The starting design was a nanobody (VHH) modelled against a GATA-type domain-containing protein from Bacillota, where it lay across a mostly helical hydrophobic patch and an acidic loop.

Target sequence, possibly one domain of the protein: MQPVSVEKFADMVMKNNKGYHKKELVKTLRETLAAKKNGARCTVCGAPIWAAGSAITGSNLCFTCTTGEADDSEDYEIE

Starting nanobody: EVQLVESGGGVVQPGGSLRLSCAASGFISIVYRMSWVRQAPGKGPEWVSAIGPFSLGTYYADSVKGRFTISRDNSKNTLYLQMNSLRPEDTALYYCAKDARRGGKYYPDISSQGTLVTVSS

This is the structural model for those sequences.
Amino acid sequence: MQPVSVEKFADMVMKNNKGYHKKELVKTLRETLAAKKNGARCTVCGAPIWAAGSAITGSNLCFTCTTGEADDSEDYEIE
Amino acid sequence: EVQLVESGGGVVQPGGSLRLSCAASGFISIVYRMSWVRQAPGKGPEWVSAIGPFSLGTYYADSVKGRFTISRDNSKNTLYLQMNSLRPEDTALYYCAKDARRGGKYYPDISSQGTLVTVSS
Repeated sequence: MQPVSVEKFADMVMKNNKGYHKKELVKTLRETLAAKKNGARCTVCGAPIWAAGSAITGSNLCFTCTTGEADDSEDYEIE
Repeated sequence: EVQLVESGGGVVQPGGSLRLSCAASGFISIVYRMSWVRQAPGKGPEWVSAIGPFSLGTYYADSVKGRFTISRDNSKNTLYLQMNSLRPEDTALYYCAKDARRGGKYYPDISSQGTLVTVSS
């Protein structure tokens, strides 16, 4: 996964997606990142959550349980 | 059940415009790369355009760059292709795909059945 700041990730998502408000998106991303840092685990398999994807989808899942894919080399994670 | 259902095809004169839609069901499309592929009569499939996860990048084949625009609406779980300045060479069956990544490459995982676009001179 490629690391990205919360603020930059929010800007990247909002550039090409409508229906987001910057302050609310940043708040959700930061809360989800904090949950990951405090040990939040995927509700399906028990791996660490994918914070960027979990925030956007409203889930508590790892990358593989979110996407069905193992290869995350071009995907982002917030830090 | 996972499905992609496309619409918006038809017959248009050269220089005209069409907008294709691809409605996704059974999965949350924003976390995937999504793509448009076309197949002209008697030819193999040609990749047209893709939009990355979270819409973080848009990509186009050289043949359509500047004329076609890929987009998505997450609230409708729907992918779009705006096609402007259409040419007879754009005549093809157009279908959308949810892409998966294996070995550093993307490939169509699930595809729609296709909608015919005819650009008649």

Residues are numbered sequentially along each chain, not by an antibody scheme. The binder's Ile28, Ile30, Val31 and Tyr32 rested on target Thr57, Ile56, Thr66 and Thr67, respectively. Binder Phe54 and Leu56 covered the hydrophobic patch, Ser55 between them met target Asn16 and Asn17, and binder Arg101 and Gly104 reached the acidic loop.

All structures and effects came from computed predictions of the interface, and none was measured. Each variant was built on, and compared with, the best design so far, called the reference.

The first variant combined I28T and F54D. Binder Ile28 had touched target Thr57, while Phe54 had nestled against target Phe9, Trp50 and Ile56, its backbone hydrogen-bonded to Asn17. The pair left the nanobody a weaker predicted binder. No reliable pose emerged. Burying a carboxylate among hydrophobic side chains was a likely cost, though it could not be separated from that of I28T.

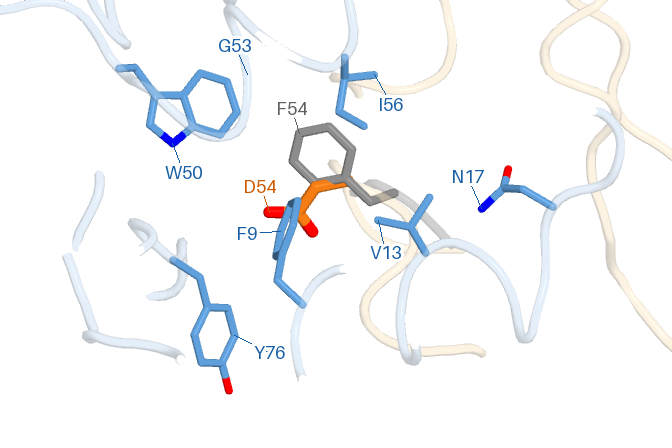
F54D, with the old side chain in gray, the new one in orange and target residues, including Phe9, Trp50 and Ile56, in blue. Here and below, any dashes link polar atoms that lie close in one sampled model; the text goes by what most predictions agree on, which may be fewer bonds.

F54I and R101K changed the same ring along with binder Arg101, which had formed salt bridges to target Asp71 and Glu74 and hydrogen bonds to Glu69 and Ser73. In the prediction, these mutations made the nanobody bind worse. Its placement became uncertain. Both kept their chemical class, but a branched isoleucine may have covered the patch less well than a flat ring.

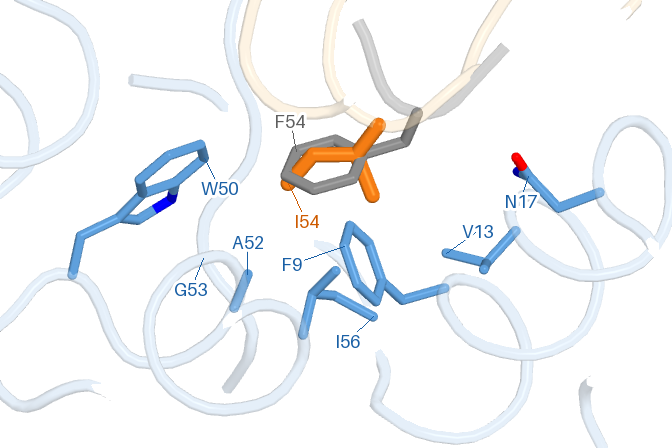
F54I among target residues including Phe9, Val13, Trp50 and Ile56.

K105R replaced a binder lysine that had no consistent contact with the target. The variant brought no real predicted gain or loss, and the starting design remained the reference. Arginine found no lasting partner either, and the backbone hydrogen bond from binder Gly104 to target Asp71 disappeared at little apparent cost.

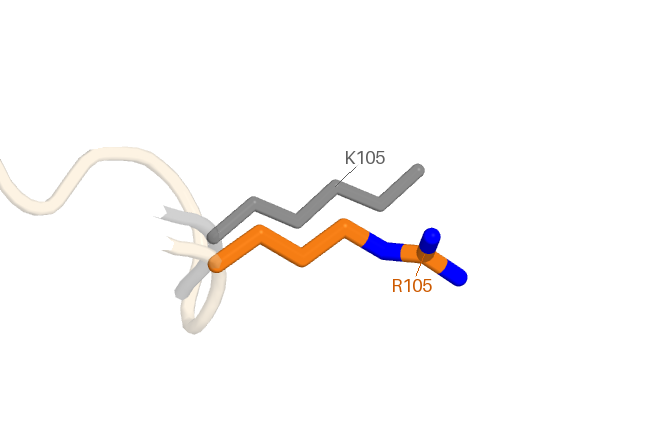
K105R, with no target residue near enough to be drawn.

I30H and S55H put histidines in place of binder Ile30, which had leaned on target Ile56, and Ser55, which had hydrogen-bonded to target Asn16 and Asn17. The variant's predicted affinity decreased. It could not be placed with confidence. A polar ring may have suited the hydrophobic contact poorly, or been too bulky beside the asparagines.

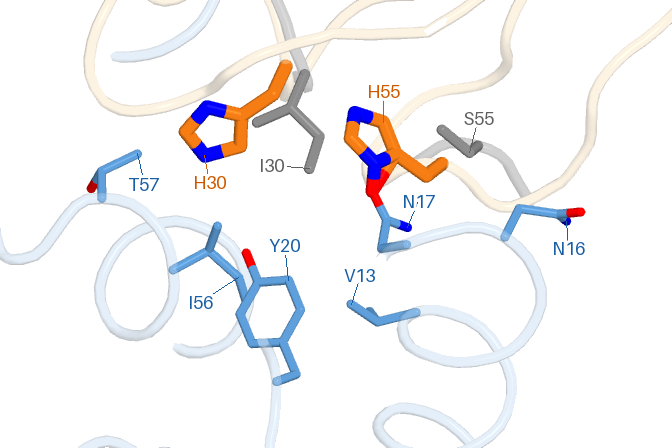
S55H and I30H with target residues including Asn16, Asn17, Ile56 and Thr57.

A100L and R101K altered binder Ala100, which had only grazed target Glu69, and Arg101, the partner of target Asp71 and Glu74. Here the mutations raised predicted binding, and the variant became the reference. Leu100 packed against Glu69. Lys101 kept the backbone hydrogen bond to Glu69, bonded to the backbone of Asp71 and formed a salt bridge with target Asp75. Either the added packing or the repositioned charge could have helped.

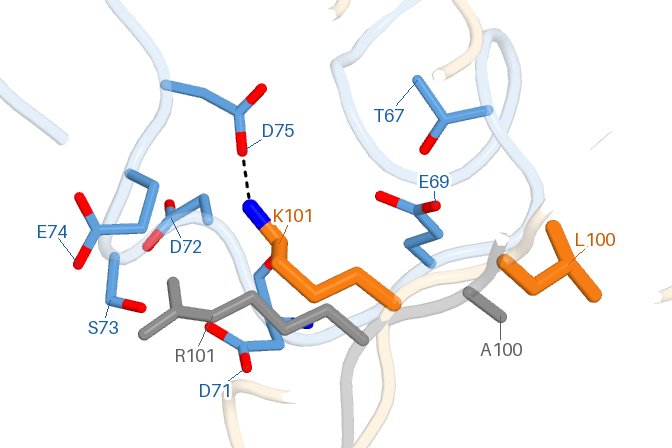
R101K and A100L with target residues including Glu69, Asp71, Glu74 and Asp75.

S55R and K101F replaced the binder serine beside target Asn16 and Asn17 and the new lysine that engaged Glu69, Asp71 and Asp75. Modelled binding trailed far behind that of the reference. There was no trustworthy pose to inspect. Phenylalanine removed a positive charge from an acidic surface and arginine probably crowded the serine's site, so both were plausible causes.

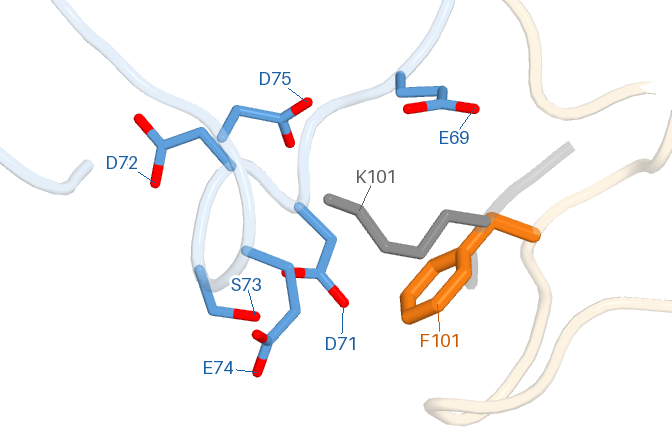
K101F, with the variant laid onto the earlier design's pose, near target Glu69, Asp71, Glu74 and Asp75.

L100Q and G104Y changed binder Leu100, which had rested on target Glu69, and Gly104, whose backbone had bonded to target Asp71. They left the nanobody a weaker binder in the prediction. Its position on the target was unresolved. Glycine permits backbone shapes that tyrosine disfavors, so the loop may have been distorted, although neither mutation was tried alone.

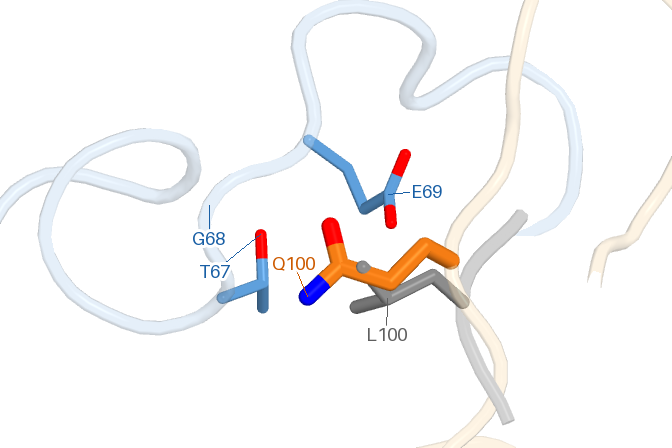
L100Q beside target Thr67, Gly68 and Glu69.

S55L and L56T reversed the polarity of neighboring binder residues: Ser55 had faced the target asparagines, and Leu56 had lain against target Met12 and Tyr76. The mutations were predicted to make the nanobody bind far worse. No dependable pose was found. Each probably mismatched its surroundings, as leucine offered no side-chain hydrogen bond and threonine offered less hydrophobic surface.

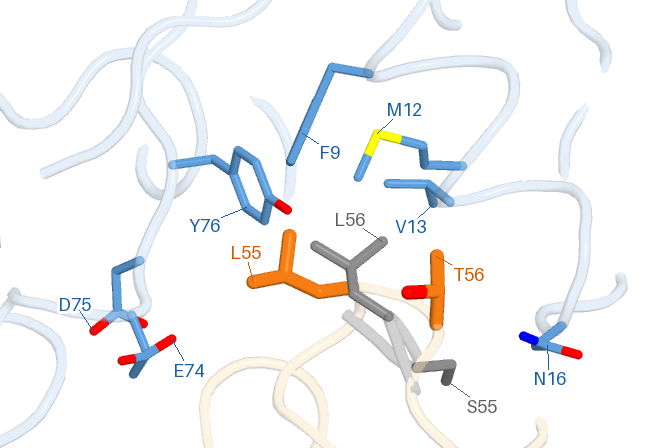
S55L and L56T, with the variant laid onto the earlier design's pose, near target Phe9, Met12, Asn16 and Tyr76.

S55K changed only the binder serine that bonded to target Asn16 and Asn17. The variant was dropped, with far worse predicted binding. It had no well-defined pose, but it showed that mutating this position alone could cause a large loss. Together with the histidine, arginine and leucine variants, it suggested a site suited to a small hydrogen-bonding side chain.

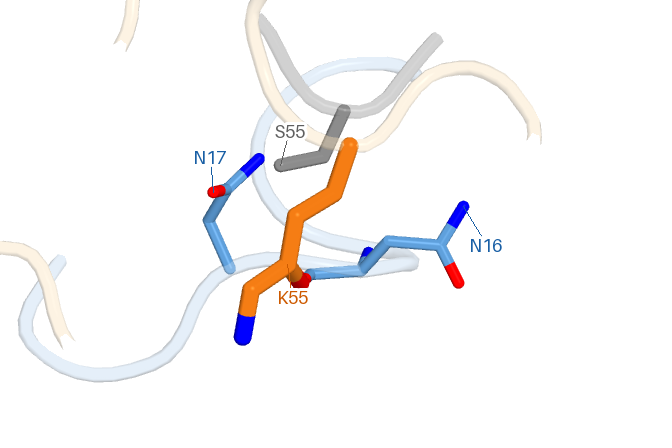
S55K beside target Asn16 and Asn17.

L56I exchanged binder Leu56, in contact with target Met12 and Tyr76, for its isomer. The variant's computed affinity increased, and it became the reference, carrying A100L and R101K with it. Binder Ile56 kept both partners and also reached target Phe9. Moving the branch nearer the backbone apparently improved the fit without sacrificing hydrophobic character.

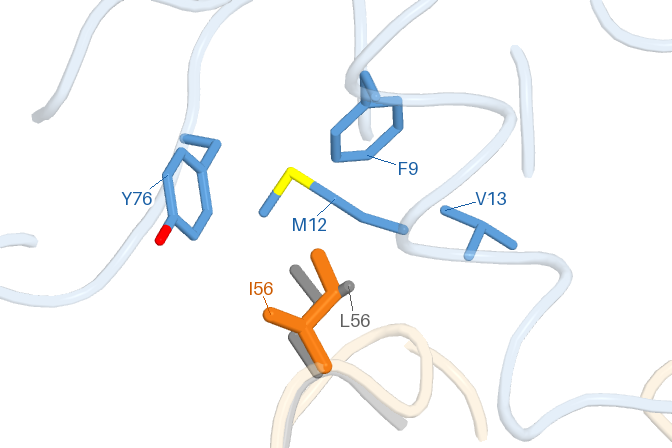
L56I among target Phe9, Met12, Val13 and Tyr76.

F54Y added a hydroxyl to binder Phe54, which in the reference sat against target Phe9, Trp50, Gly53 and Ile56. Here the mutation sharply lowered predicted binding. The nanobody no longer had a convincing placement. The likeliest explanation was a snug, nonpolar pocket with neither room nor a hydrogen-bond partner for the hydroxyl, which also agreed with the aspartate and isoleucine variants.

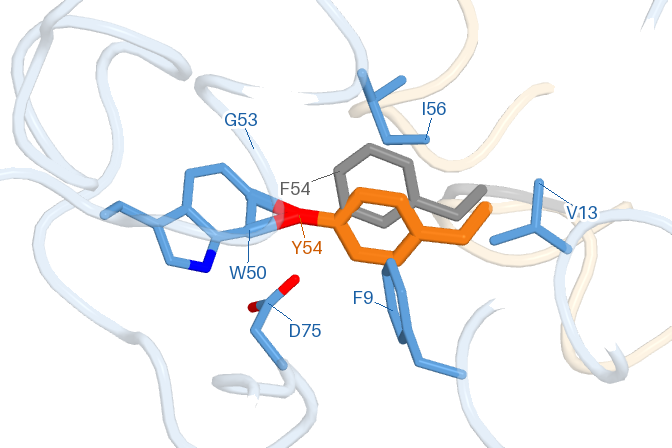
F54Y among target residues including Phe9, Trp50, Gly53 and Ile56.

I51H and G57N changed binder Ile51, which had no persistent target contact, and Gly57, which had just brushed target Asn16. Predicted binding fell far short of that of the reference. Neither new residue held a contact. Elsewhere, binder Arg72 met target Asn17, binder Tyr106 bonded to target Glu74, and Lys101 traded its hydrogen bond to the backbone of target Asp71 for a salt bridge. These contacts did not explain the loss; a disturbance of the loop bearing Phe54 was one possibility.

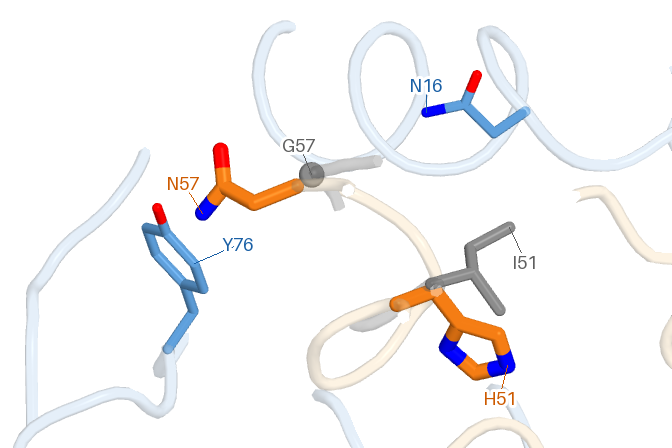
G57N and I51H with target Asn16 and Tyr76.

I28P and I56L replaced binder Ile28, which lay on target Thr57, and reverted binder Ile56, which touched target Phe9, Met12 and Tyr76. The combination left a weaker predicted binder. Pro28 still met Thr57, whereas Leu56 lost Phe9. This mirrored the earlier gain from L56I, though proline's backbone constraint may have contributed too.

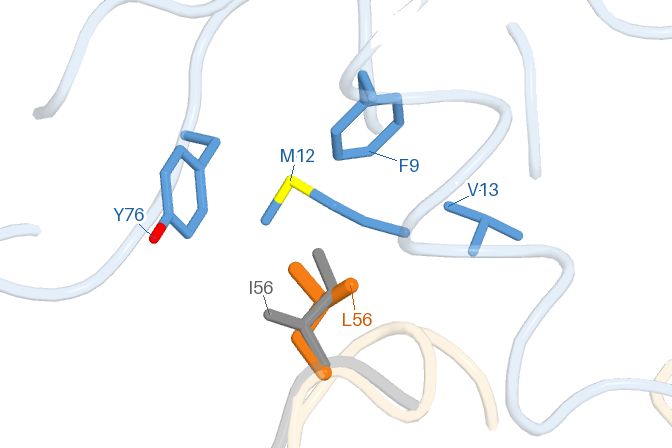
I56L among target Phe9, Met12, Val13 and Tyr76.

L100H and K101R changed binder Leu100, packed against target Glu69, and Lys101, which by then formed salt bridges with Glu69 and Asp75 and also contacted Asp71. As modelled, they made the nanobody bind worse. His100 hardly reached Glu69. Arg101 turned to target Asp71, Ser73 and Glu74, giving up Glu69 and Asp75. A looser hold on those last two acids was a plausible cause, but neither mutation could be singled out.

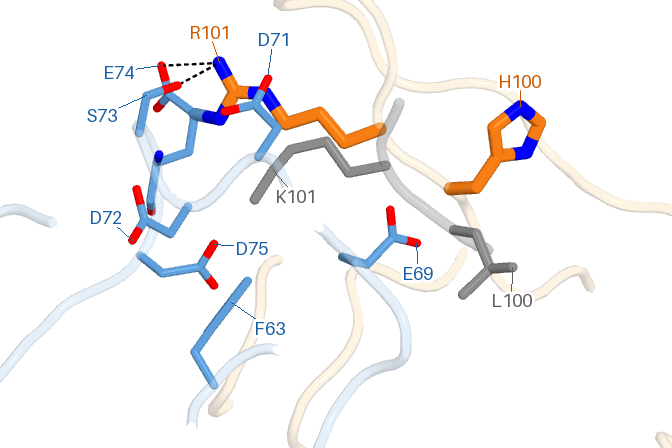
K101R and L100H with target residues including Glu69, Asp71, Ser73, Glu74 and Asp75.

P53K and L100N replaced binder Pro53, in marginal contact with target Asp75, and Leu100, on target Glu69. The variant was a keeper, predicted to bind better, and became the reference. Lys53 lay against target Phe63 and formed salt bridges with Glu69 and Asp75, while Asn100 only skimmed target Thr67, Gly68 and Glu69. Binder Lys101 left Asp75 and the Asp71 backbone to form salt bridges with Asp71 and Glu74, and binder Tyr32 lost its hydrogen bond to the Thr67 backbone. Sharing the acidic surface between two lysines probably outweighed the losses, although P53K was never tried alone.

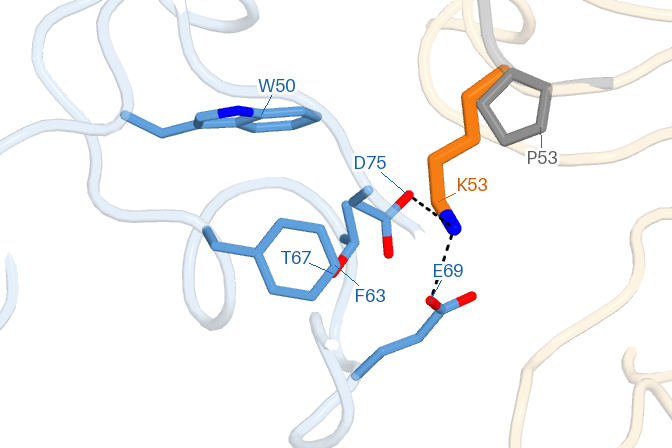
P53K with target Trp50, Phe63, Thr67, Glu69 and Asp75.

I30V and S55N shortened binder Ile30, which touched target Ile56, and enlarged Ser55, the partner of target Asn16 and Asn17. The variant's expected affinity decreased. Val30 nearly lost touch with target Ile56, while Asn55 kept the hydrogen bonds, added one to the Asn16 backbone and pressed against Asn17. Lost hydrophobic packing or crowding at position 55 may have outweighed these additions.

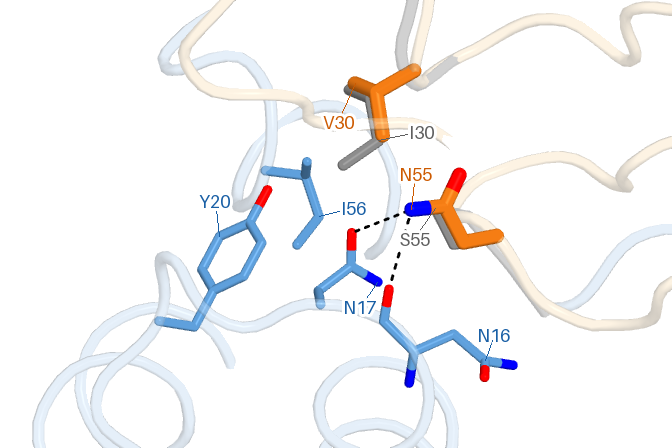
S55N and I30V with target Asn16, Asn17, Tyr20 and Ile56.

The best design overall was the P53K and L100N variant, which differed from the start by P53K, L56I, A100N and R101K. It was predicted to bind far better than the starting design, with moderate confidence in the modelled interface.

Final nanobody: EVQLVESGGGVVQPGGSLRLSCAASGFISIVYRMSWVRQAPGKGPEWVSAIGKFSIGTYYADSVKGRFTISRDNSKNTLYLQMNSLRPEDTALYYCAKDNKRGGKYYPDISSQGTLVTVSS

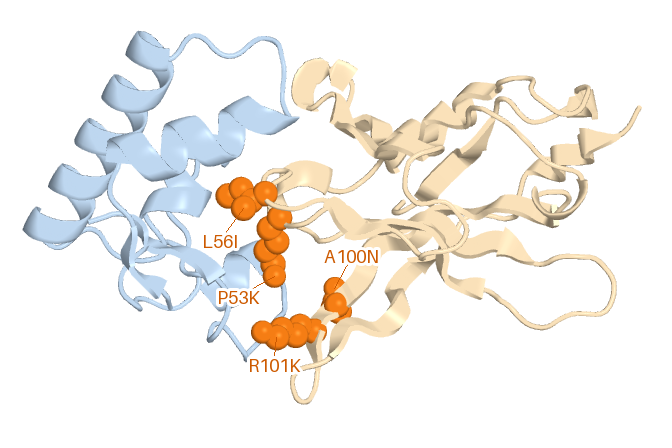
The whole final complex, with the target in pale blue, the binder in pale orange and the side chains that differ from the start as orange spheres.

Taken together, the predictions favored a closely fitted center at binder positions 54 to 56. That meant phenylalanine at 54 against target Phe9, Trp50, Gly53 and Ile56, a small serine at 55 bonding to Asn16 and Asn17, and isoleucine rather than leucine at 56 against Phe9, Met12, Val13 and Tyr76. Beside this center they favored positive charge, with binder Lys53 paired to target Glu69 and Asp75 and binder Lys101 to Asp71 and Glu74. The binder's Ile28, Ile30, Val31 and Tyr32 supplied further packing, and its Asn74 bonded to target Tyr20. Close packing at binder position 100 appeared dispensable, and lysine and arginine served about equally at 105.

The clearest things to avoid in the binder, each predicted to be very costly alone, were an added hydroxyl at 54 and lysine at 55. Paired mutations argued less directly against aspartate or isoleucine at 54, other larger residues at 55, a polar residue at 56, a smaller or polar one at 30, loss of the charge at 101, and replacement of Ile51, Gly57 or Gly104.